Interviewer: A tryptophan sits in a helical stretch of our site on the target, a DUF2493 domain-containing protein from Aquabacterium olei. The binder is a nanobody, numbered sequentially along its chain.

The target reads: MRVLVCGGLEADDQHAVFHALDLVLTRYQVTVLIHGAARGADTLADQWAVARGIERQVFPVPPEQWERVGLAASPLRNTRMLVAGRPDALVAFPGGPGTEDMVNQARVAGLPVWRPYG

The starting binder reads: QVQLQESGGGLVQAGGSLRLSCAASGNIFSIIAEGWYRQAPGKEREFVAGIDDGGSITYADSVKGRFTISRDNAKNTVYLQMNSLKPEDTAVYYCAVLTLSPRDRSRTRSYWGQGTQVTVSS

This is the structural model for those sequences.
């Protein structure tokens, strides 16, 4: 199972992030953790994957995208995570409008979305 | 309806440092990304550094290791700390933000500051 994670800077509780992702492990084999290299939830999920020996696929916004499409590069990175990352599910921790963009794109793509903390 | 106010530009000798600030006001809760661009005389505007609302940070290769972008959420201000400045860093620096429309999630809008001059003398 390929798991995509998102959330904002306020998702800074390591125990809460690890607990939610460990609950996924109780039901599924997680083979890849996918995230966008953001601070907060992405960083904590990355640390979780390292601690559990799970492969990571990281999607930072490349500099040429910022030059080519300007600030739209950020929501396009979310699209690349869906298209190239091919996640089976999204775990969305609390966040701002960038997290809402990721959740909205996932729902349009028909991806299951779990919001463990709303 | 986001207003941007840039500050912190000026004249500095090569090897010096400057800190640029970009304070945002208005409908700031819809901002999904913020960035710095620069334009030198006779050249195209180029990307310098970007940060999204999740804290994901990207730098152009030409500034990586010398420049640091950061955000103060309490002040709605984005900073660009510029260290080890070189004459080729001389440009007008622009702050920009992207907002996500609540009514149409596929639509975004860009807002740009007026620019602040940075001049690095040899």
């Amino acid at each position: 199972m390929r798991v995509l994670v998102c959330g904002g800077l306020e998702a800074d509780d390591q125990h809460a992030v690890f607990h939610a992702l460990d609950l996924v492990l109780t039901r599924y084999q997680v083979t890849v953790l996918i995230h966008g290299a953001a601070r907060g939830a992405d960083t904590l999920a990355d640390q979780w994957a390292v601690a559990r020996g799970i492969e990571r696929q990281v999607f930072p916004v490349p500099p040429e995208q910022w030059e080519r499409v300007g600030l739209a590069a950020s929501p396009l990175r979310n699209t690349r995570m869906l298209v190239a990352g091919r996640p089976d599910a999204l775990v969305a921790f609390p966040g701002g409008p960038g997290t809402e963009d990721m959740v909205n794109q996932a729902r349009v793509a028909g991806l299951p979305v779990w919001r463990p903390y709303g | 309806q986001v207003q941007l106010q840039e500050s912190g530009g000026g004249l500095v000798q090569a090897g010096g440092s400057l800190r640029l600030s970009c304070a945002a006001s208005g409908n700031i809760f819809s901002i999904i990304a913020e960035g710095w661009y620069r334009q030198a005389p006779g050249k195209e505007r180029e990307f310098v550094a970007g940060i999204d609302d999740g804290g994901s940070i990207t730098y152009a290769d030409s500034v990586k290791g010398r420049f640091t972008i950061s955000r103060d959420n309490a002040k709605n201000t984005v900073y660009l700390q510029m260290n080890s400045l070189k004459p080729e860093d001389t440009a007008v620096y622009y702050c920009a933000v992207l907002t996500l429309s609540p009514r149409d999630r596929s639509r975004t809008r860009s807002y740009w500051g007026q620019g602040t001059q940075v001049t690095v003398s040899s």

What surrounds that tryptophan?

Designer: The target's Trp66 lies near Pro63, Glu67, Leu71, Ser74, Pro75 and Arg77. The site also includes a loop carrying Arg39 and a stretch from Gly96 to Asn104. All structures and outcomes here are computed, with nothing measured. Each candidate is compared with the reference, the best design so far.

Interviewer: The binder's Ile51, in CDR2, grazes the target's Trp66. If p.Ile51Ser were the only difference, would predicted binding stay the same?

Designer: No, it would increase, so this becomes the reference. Ser51 still only grazes Trp66, but the binder's Asp52 now packs against the target's Ser74, and its Pro102 makes a backbone hydrogen bond to the target's Asn104. The smaller side chain may let the loops settle differently.

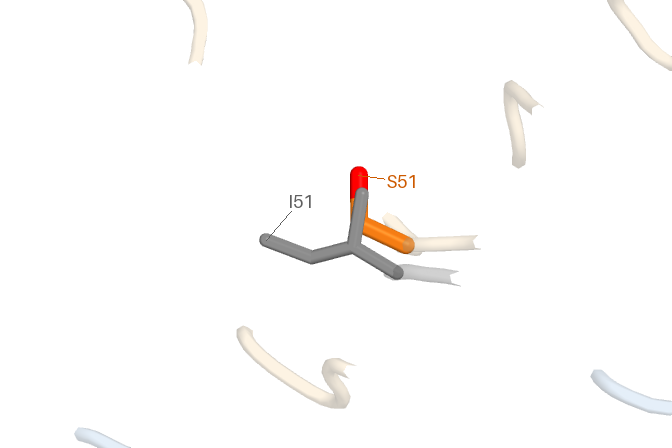
The p.Ile51Ser substitution, with the old side chain gray, the new one orange and no target residue near enough to appear in blue. Throughout, dashed lines are the polar contacts of just the one model drawn; some don't hold up in repeat predictions, and the text doesn't count them.

Interviewer: Ala33, in the binder's CDR1, lightly touches the target's Trp66, Leu71 and Ser74. Does p.Ala33Pro improve predicted binding?

Designer: No, it makes it far worse, and no reliable pose emerges. Proline restricts the backbone and lacks an amide hydrogen, which could distort this part of the binder.

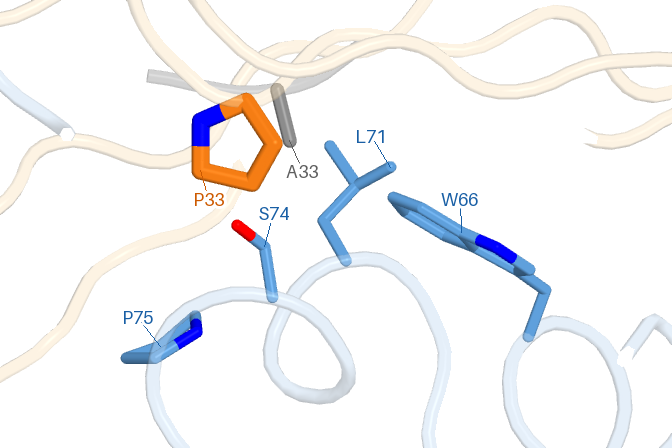
The p.Ala33Pro substitution beside target Trp66, Leu71, Ser74 and Pro75.

Interviewer: The binder's Glu34 brushes the target's Leu71, while its Asp53 rests on Gly96 and hydrogen-bonds to the Gly98 backbone. Is p.Glu34Trp with p.Asp53His a predicted improvement or regression?

Designer: A large regression, without a trustworthy pose. Both bring in bulky rings and remove negative charge, and this pair alone cannot tell us which matters.

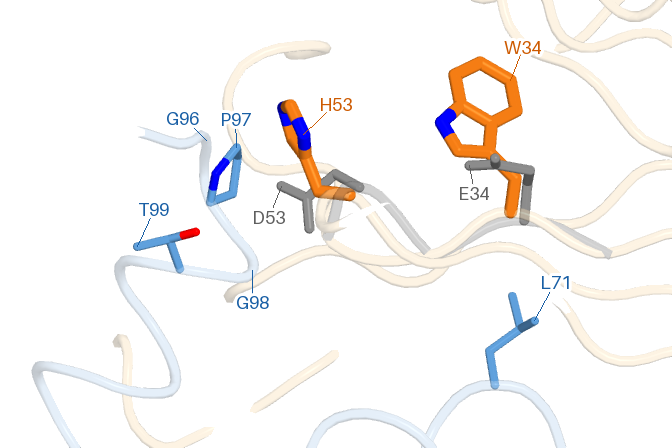
The p.Glu34Trp and p.Asp53His candidate near target Leu71 and Gly96 through Thr99.

Interviewer: Another candidate combines p.Glu34Met with p.Arg105Pro, in CDR3, where the arginine forms a salt bridge with the target's Asp101 and packs on its Gln105. Would dropping it mean missing a better binder?

Designer: No, predicted binding declines sharply. Met34 hardly touches Leu71, and Pro105 rests on the target's Asn104 with no salt bridge. Losing that charge pair is a plausible cause, though the methionine may contribute.

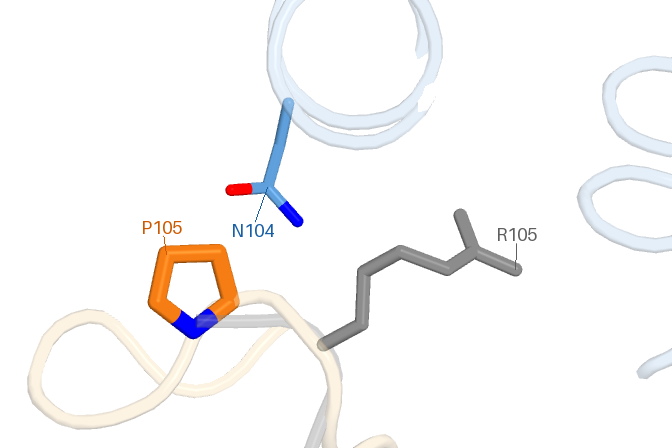
The p.Arg105Pro substitution near target Asn104, with the old binder overlaid on the new pose.

Interviewer: The binder's Tyr59, in CDR2, skims the target's Pro63. Is p.Tyr59Phe predicted to bind more tightly than the reference?

Designer: No, less tightly. Phe59 has no lasting target contact, and the binder's Ile32 and Phe47 lose their packing on Pro75 and Pro63, respectively. The hydroxyl may help position the binder, but the contacts don't show how.

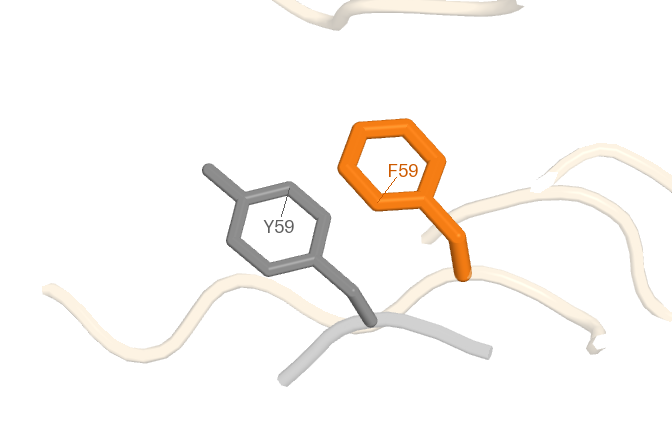
The p.Tyr59Phe substitution, with no target residue close enough to draw.

Interviewer: Asp52, in the binder's CDR2, hydrogen-bonds to the target's Ser74 and forms a salt bridge with Arg77. With p.Asp52Gly alone, would predicted binding hold?

Designer: No, it would fall steeply, leaving no dependable pose. Glycine can replace neither interaction, which suggests that the carboxylate anchors this loop.

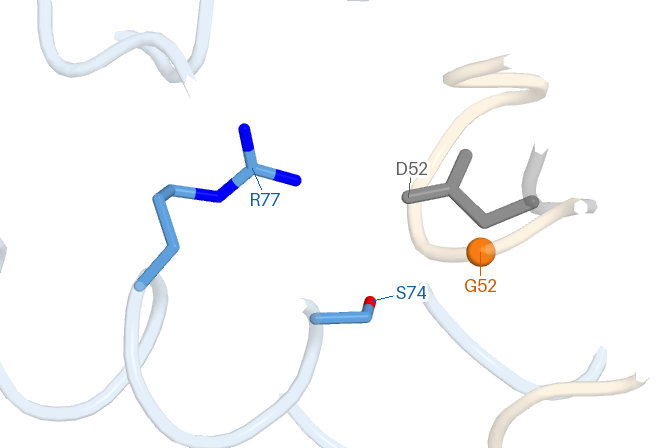
The p.Asp52Gly substitution beside target Ser74 and Arg77.

Interviewer: The binder's Ile31, in CDR1, just reaches the target's Pro97. Does p.Ile31Met help in the model?

Designer: No, it's roughly neutral, so the reference stays. Methionine makes the same faint contact, and one hydrophobic side chain apparently serves as well as the other.

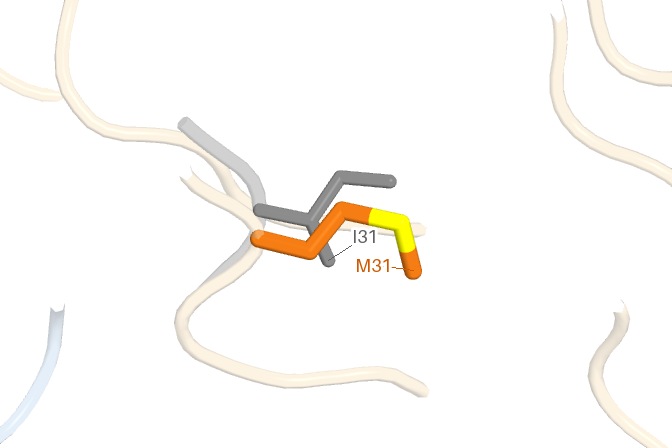
The p.Ile31Met substitution, with no target residue in drawing range.

Interviewer: Pro102, in the binder's CDR3, packs against the target's Pro97 and Glu100, besides its backbone bond to Asn104. Is p.Pro102Gln a step forward or back?

Designer: A step back in predicted binding. Gln102 keeps no steady hold on the target. The proline ring probably supplies both a packing surface and a useful bend in the loop.

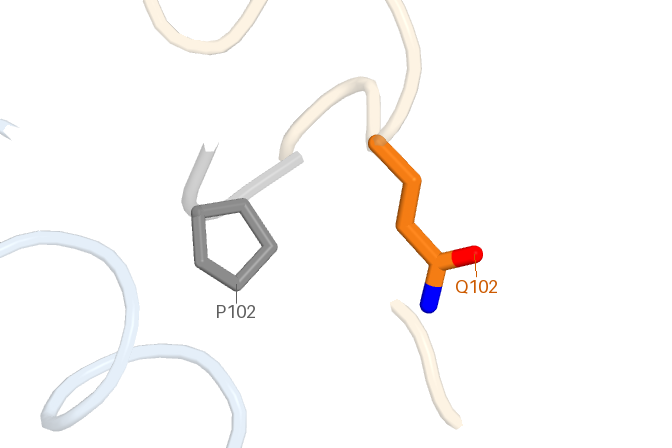
The p.Pro102Gln substitution, with the old binder overlaid on the new pose and no target residue drawn.

Interviewer: The binder's Gly54 lies lightly against the target's Gly7 to Leu9, Ala38 and Arg39, and its Leu98 packs on Leu71 and Pro75. I'm tempted to skip p.Gly54Glu with p.Leu98Phe. Would I miss a better binder?

Designer: No, computed binding drops heavily, and the pose is uncertain. Glutamate could crowd a spot that suits glycine, or phenylalanine could overfill leucine's place. The effects can't be separated.

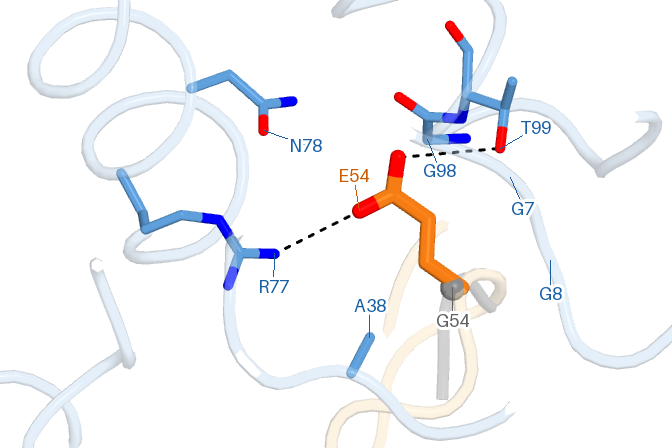
The p.Gly54Glu substitution among target Gly7, Gly8, Ala38, Arg77, Asn78, Gly98 and Thr99.

Interviewer: The binder's Val97, in CDR3, grazes the target's Leu71. Is p.Val97Tyr expected to bind more tightly?

Designer: No, about as tightly, and it isn't carried forward. Tyrosine also just grazes Leu71, so the larger ring seems to add little useful surface.

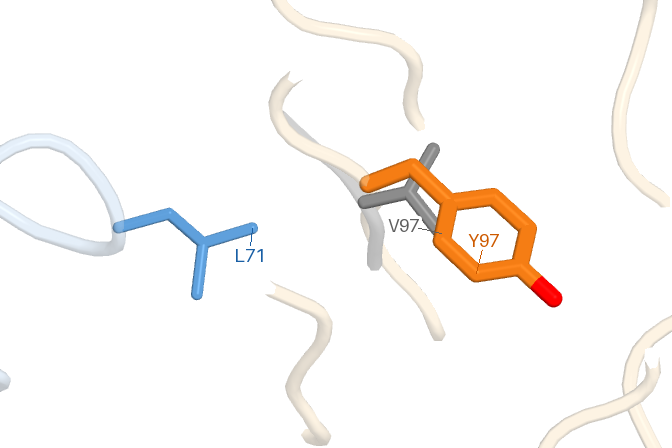
The p.Val97Tyr substitution near target Leu71.

Interviewer: Return to the binder's Asp53, which contacts the target's Gly96 and the Gly98 backbone. If p.Asp53His were the only change, would predicted binding remain the same?

Designer: No, it would decrease greatly. His53 only brushes the target's Gly8, Leu9, Pro97 and Gly98, and the hydrogen bond is gone. Aspartate likely suits this spot because it is compact and can accept a bond from a backbone amide. This substitution could account for the earlier pair's result, leaving Trp34's effect unknown.

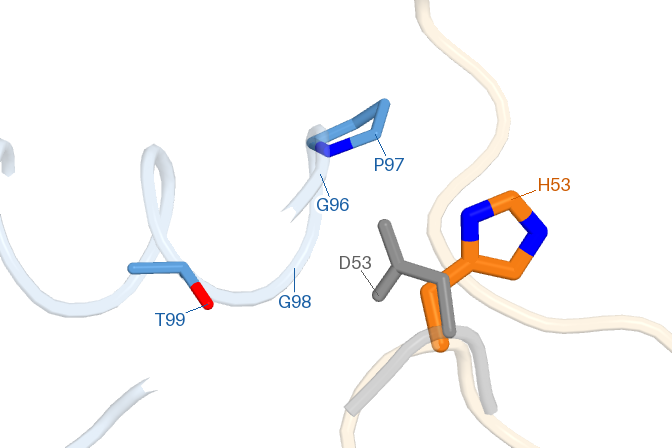
The p.Asp53His substitution beside target Gly96, Pro97, Gly98 and Thr99.

Interviewer: Does p.Pro102Glu improve predicted binding, replacing that proline against the target's Pro97, Glu100 and Asn104?

Designer: No, it worsens it. Like glutamine, glutamate finds no stable contact. Since neutral and charged replacements both lose ground, the missing ring is a likelier explanation than charge repulsion.

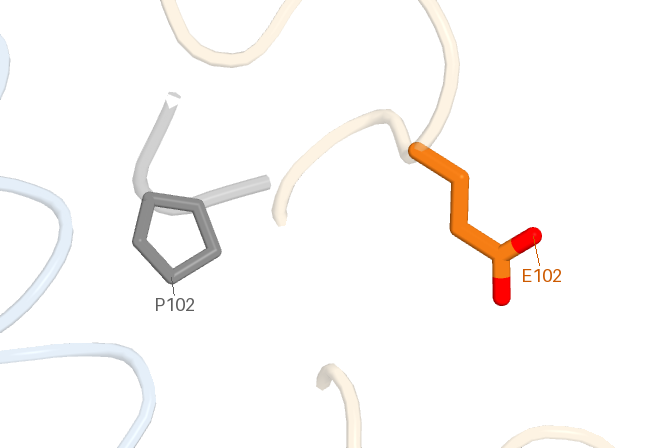
The p.Pro102Glu substitution, with the old binder overlaid on the new pose and no target residue drawn.

Interviewer: The binder's Arg103, also in CDR3, has only a glancing contact with the target's Asn104. Is p.Arg103Asn an improvement or a regression?

Designer: A predicted regression. Asn103 makes no consistent contact, and neighbouring Pro102 loses its backbone bond to Asn104. The arginine may help hold the loop in place.

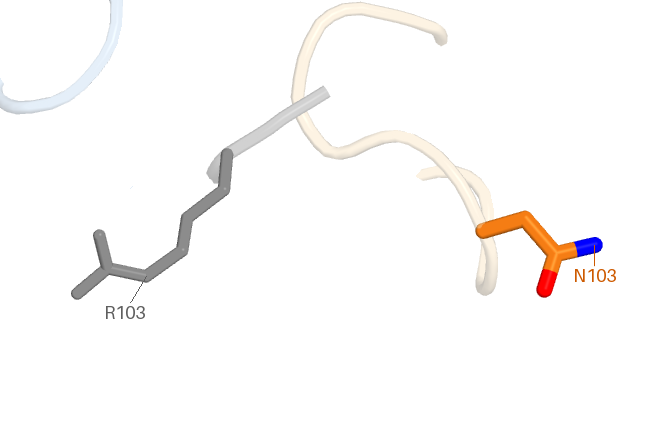
The p.Arg103Asn substitution, with the old binder overlaid on the new pose and no target residue drawn.

Interviewer: The binder's Ser30, in CDR1, skims the target's Pro97, and its Thr108, in CDR3, has no steady contact. Would leaving out p.Ser30Gly with p.Thr108Leu cost us a better binder?

Designer: Yes, it is predicted to bind better and becomes the reference, retaining Ser51. Gly30 still skims Pro97, while Leu108 packs on the target's Pro75. The pose shifts, bringing the binder's Asp52 against Trp66 and its Ser56 against Val61. Leucine on a proline ring is a good hydrophobic match, but neither substitution can be credited alone.

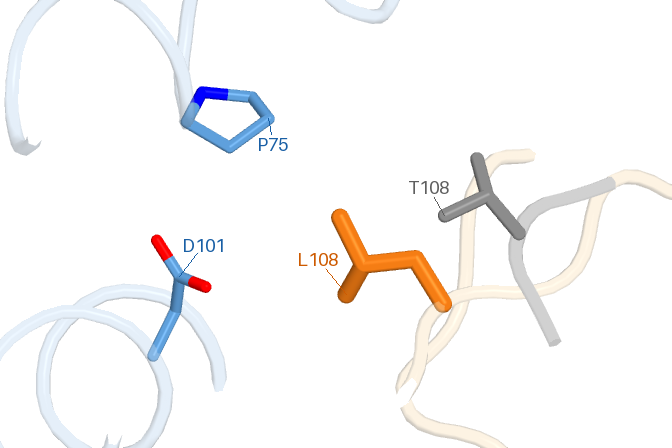
The p.Thr108Leu substitution near target Pro75 and Asp101.

Interviewer: Now the binder's Gly55 brushes the target's Arg39, while its Arg105 pairs with Glu100 and makes a backbone hydrogen bond to Asn104. Does p.Gly55Leu with p.Arg105Tyr tighten modelled binding?

Designer: No, it weakens it. Leu55 gains packing on the target's Gly8 and a backbone bond with Arg39. Tyr105 keeps the Asn104 bond but loses the salt bridge. That loss may outweigh the gains, although Arg105 is again changed alongside another residue.

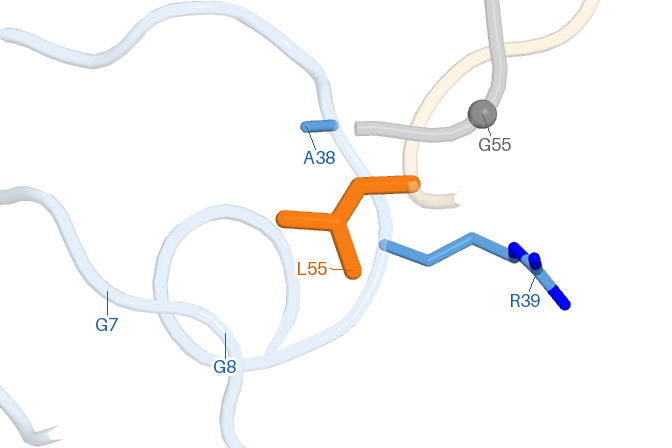
The p.Gly55Leu substitution near target Gly7, Gly8, Ala38 and Arg39.

Interviewer: The binder's Ile31 still barely reaches the target's Pro97. Would p.Ile31Thr leave predicted binding unchanged?

Designer: No, it would decrease. Threonine touches Pro97 just as faintly, and the binder's Ser56 loses its packing on Val61. Since methionine was tolerated, this position may prefer a larger hydrophobic residue, but the contacts explain little.

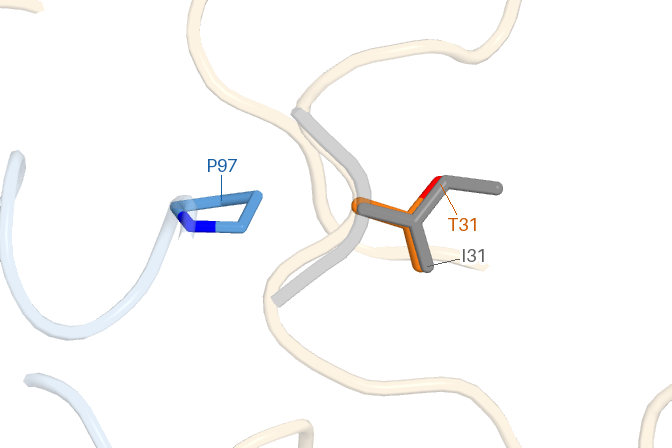
The p.Ile31Thr substitution beside target Pro97.

Interviewer: Thr58, in the binder's CDR2, packs on the target's Pro63 and Trp66 and hydrogen-bonds to that tryptophan. Does p.Thr58Tyr improve predicted binding?

Designer: Yes, and it becomes the reference. Tyr58 packs against Pro63, Trp66 and Glu67, and its hydrogen bond goes to Glu67. The binder's framework residue Phe47 trades Glu67 for Gly70 and Leu71. The aromatic ring probably covers more of this helix while its hydroxyl reaches a polar partner.

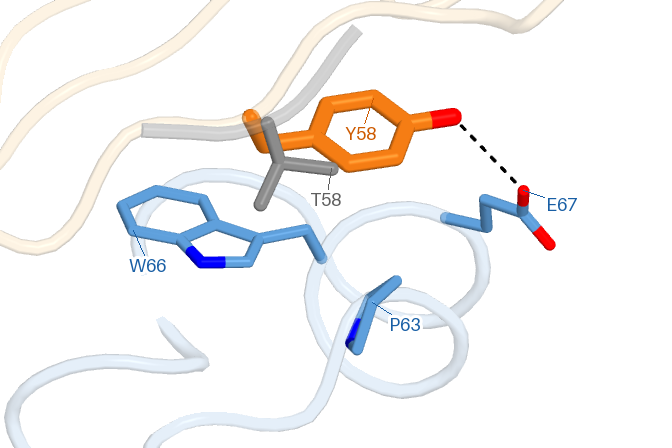
The p.Thr58Tyr substitution beside target Pro63, Trp66 and Glu67.

Interviewer: The binder's Asp52 contacts the target's Trp66, Ser74 and Arg77, and its Ala96 grazes Leu71. Is p.Asp52Phe with p.Ala96Tyr an advance or a setback?

Designer: A large predicted setback, with no credible pose. Phenylalanine cannot make the aspartate's polar bonds, which fits the glycine result, though Tyr96 may add crowding of its own.

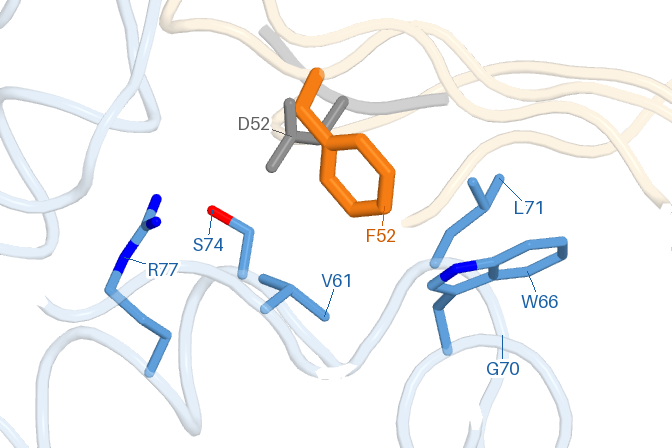
The p.Asp52Phe substitution among target Val61, Trp66, Gly70, Leu71, Ser74 and Arg77.

Interviewer: Which design comes out best overall?

Designer: The one carrying p.Ser30Gly, p.Ile51Ser, p.Thr58Tyr and p.Thr108Leu. It is predicted to bind far better than the start, with a confidently modelled interface.

Its sequence is: QVQLQESGGGLVQAGGSLRLSCAASGNIFGIIAEGWYRQAPGKEREFVAGSDDGGSIYYADSVKGRFTISRDNAKNTVYLQMNSLKPEDTAVYYCAVLTLSPRDRSRLRSYWGQGTQVTVSS

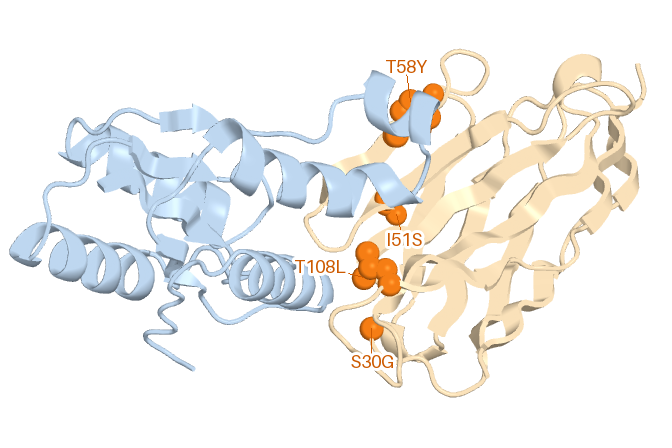
The final complex, with the target pale blue, the binder pale orange and the changed side chains as orange spheres.

Interviewer: What does this target want from a binder?

Designer: The predictions favor compact acidic residues in CDR2: Asp52 for the target's Ser74 and Arg77, and Asp53 for its Gly98 backbone. Beside them, the binder's Gly54 bonds backbone to backbone with Arg39. Aromatic binder residues, Tyr58 and Phe47, cover the helix around the target's Trp66, and Ser51 is preferred to isoleucine.

In the binder's CDR3, Leu98 and Leu108 pack on the target's Pro75, and Leu100 joins CDR1's Ile32 on Pro97. Pro102 and Arg103 seem to support the loop, while Arg105 offers a positive charge to the target's Glu100, though its contribution is never isolated.

The predictions argue against replacing either aspartate, putting proline at binder position 33 or threonine at 31, and removing Tyr59's hydroxyl. Even a residue that hardly touches the target can matter to modelled binding.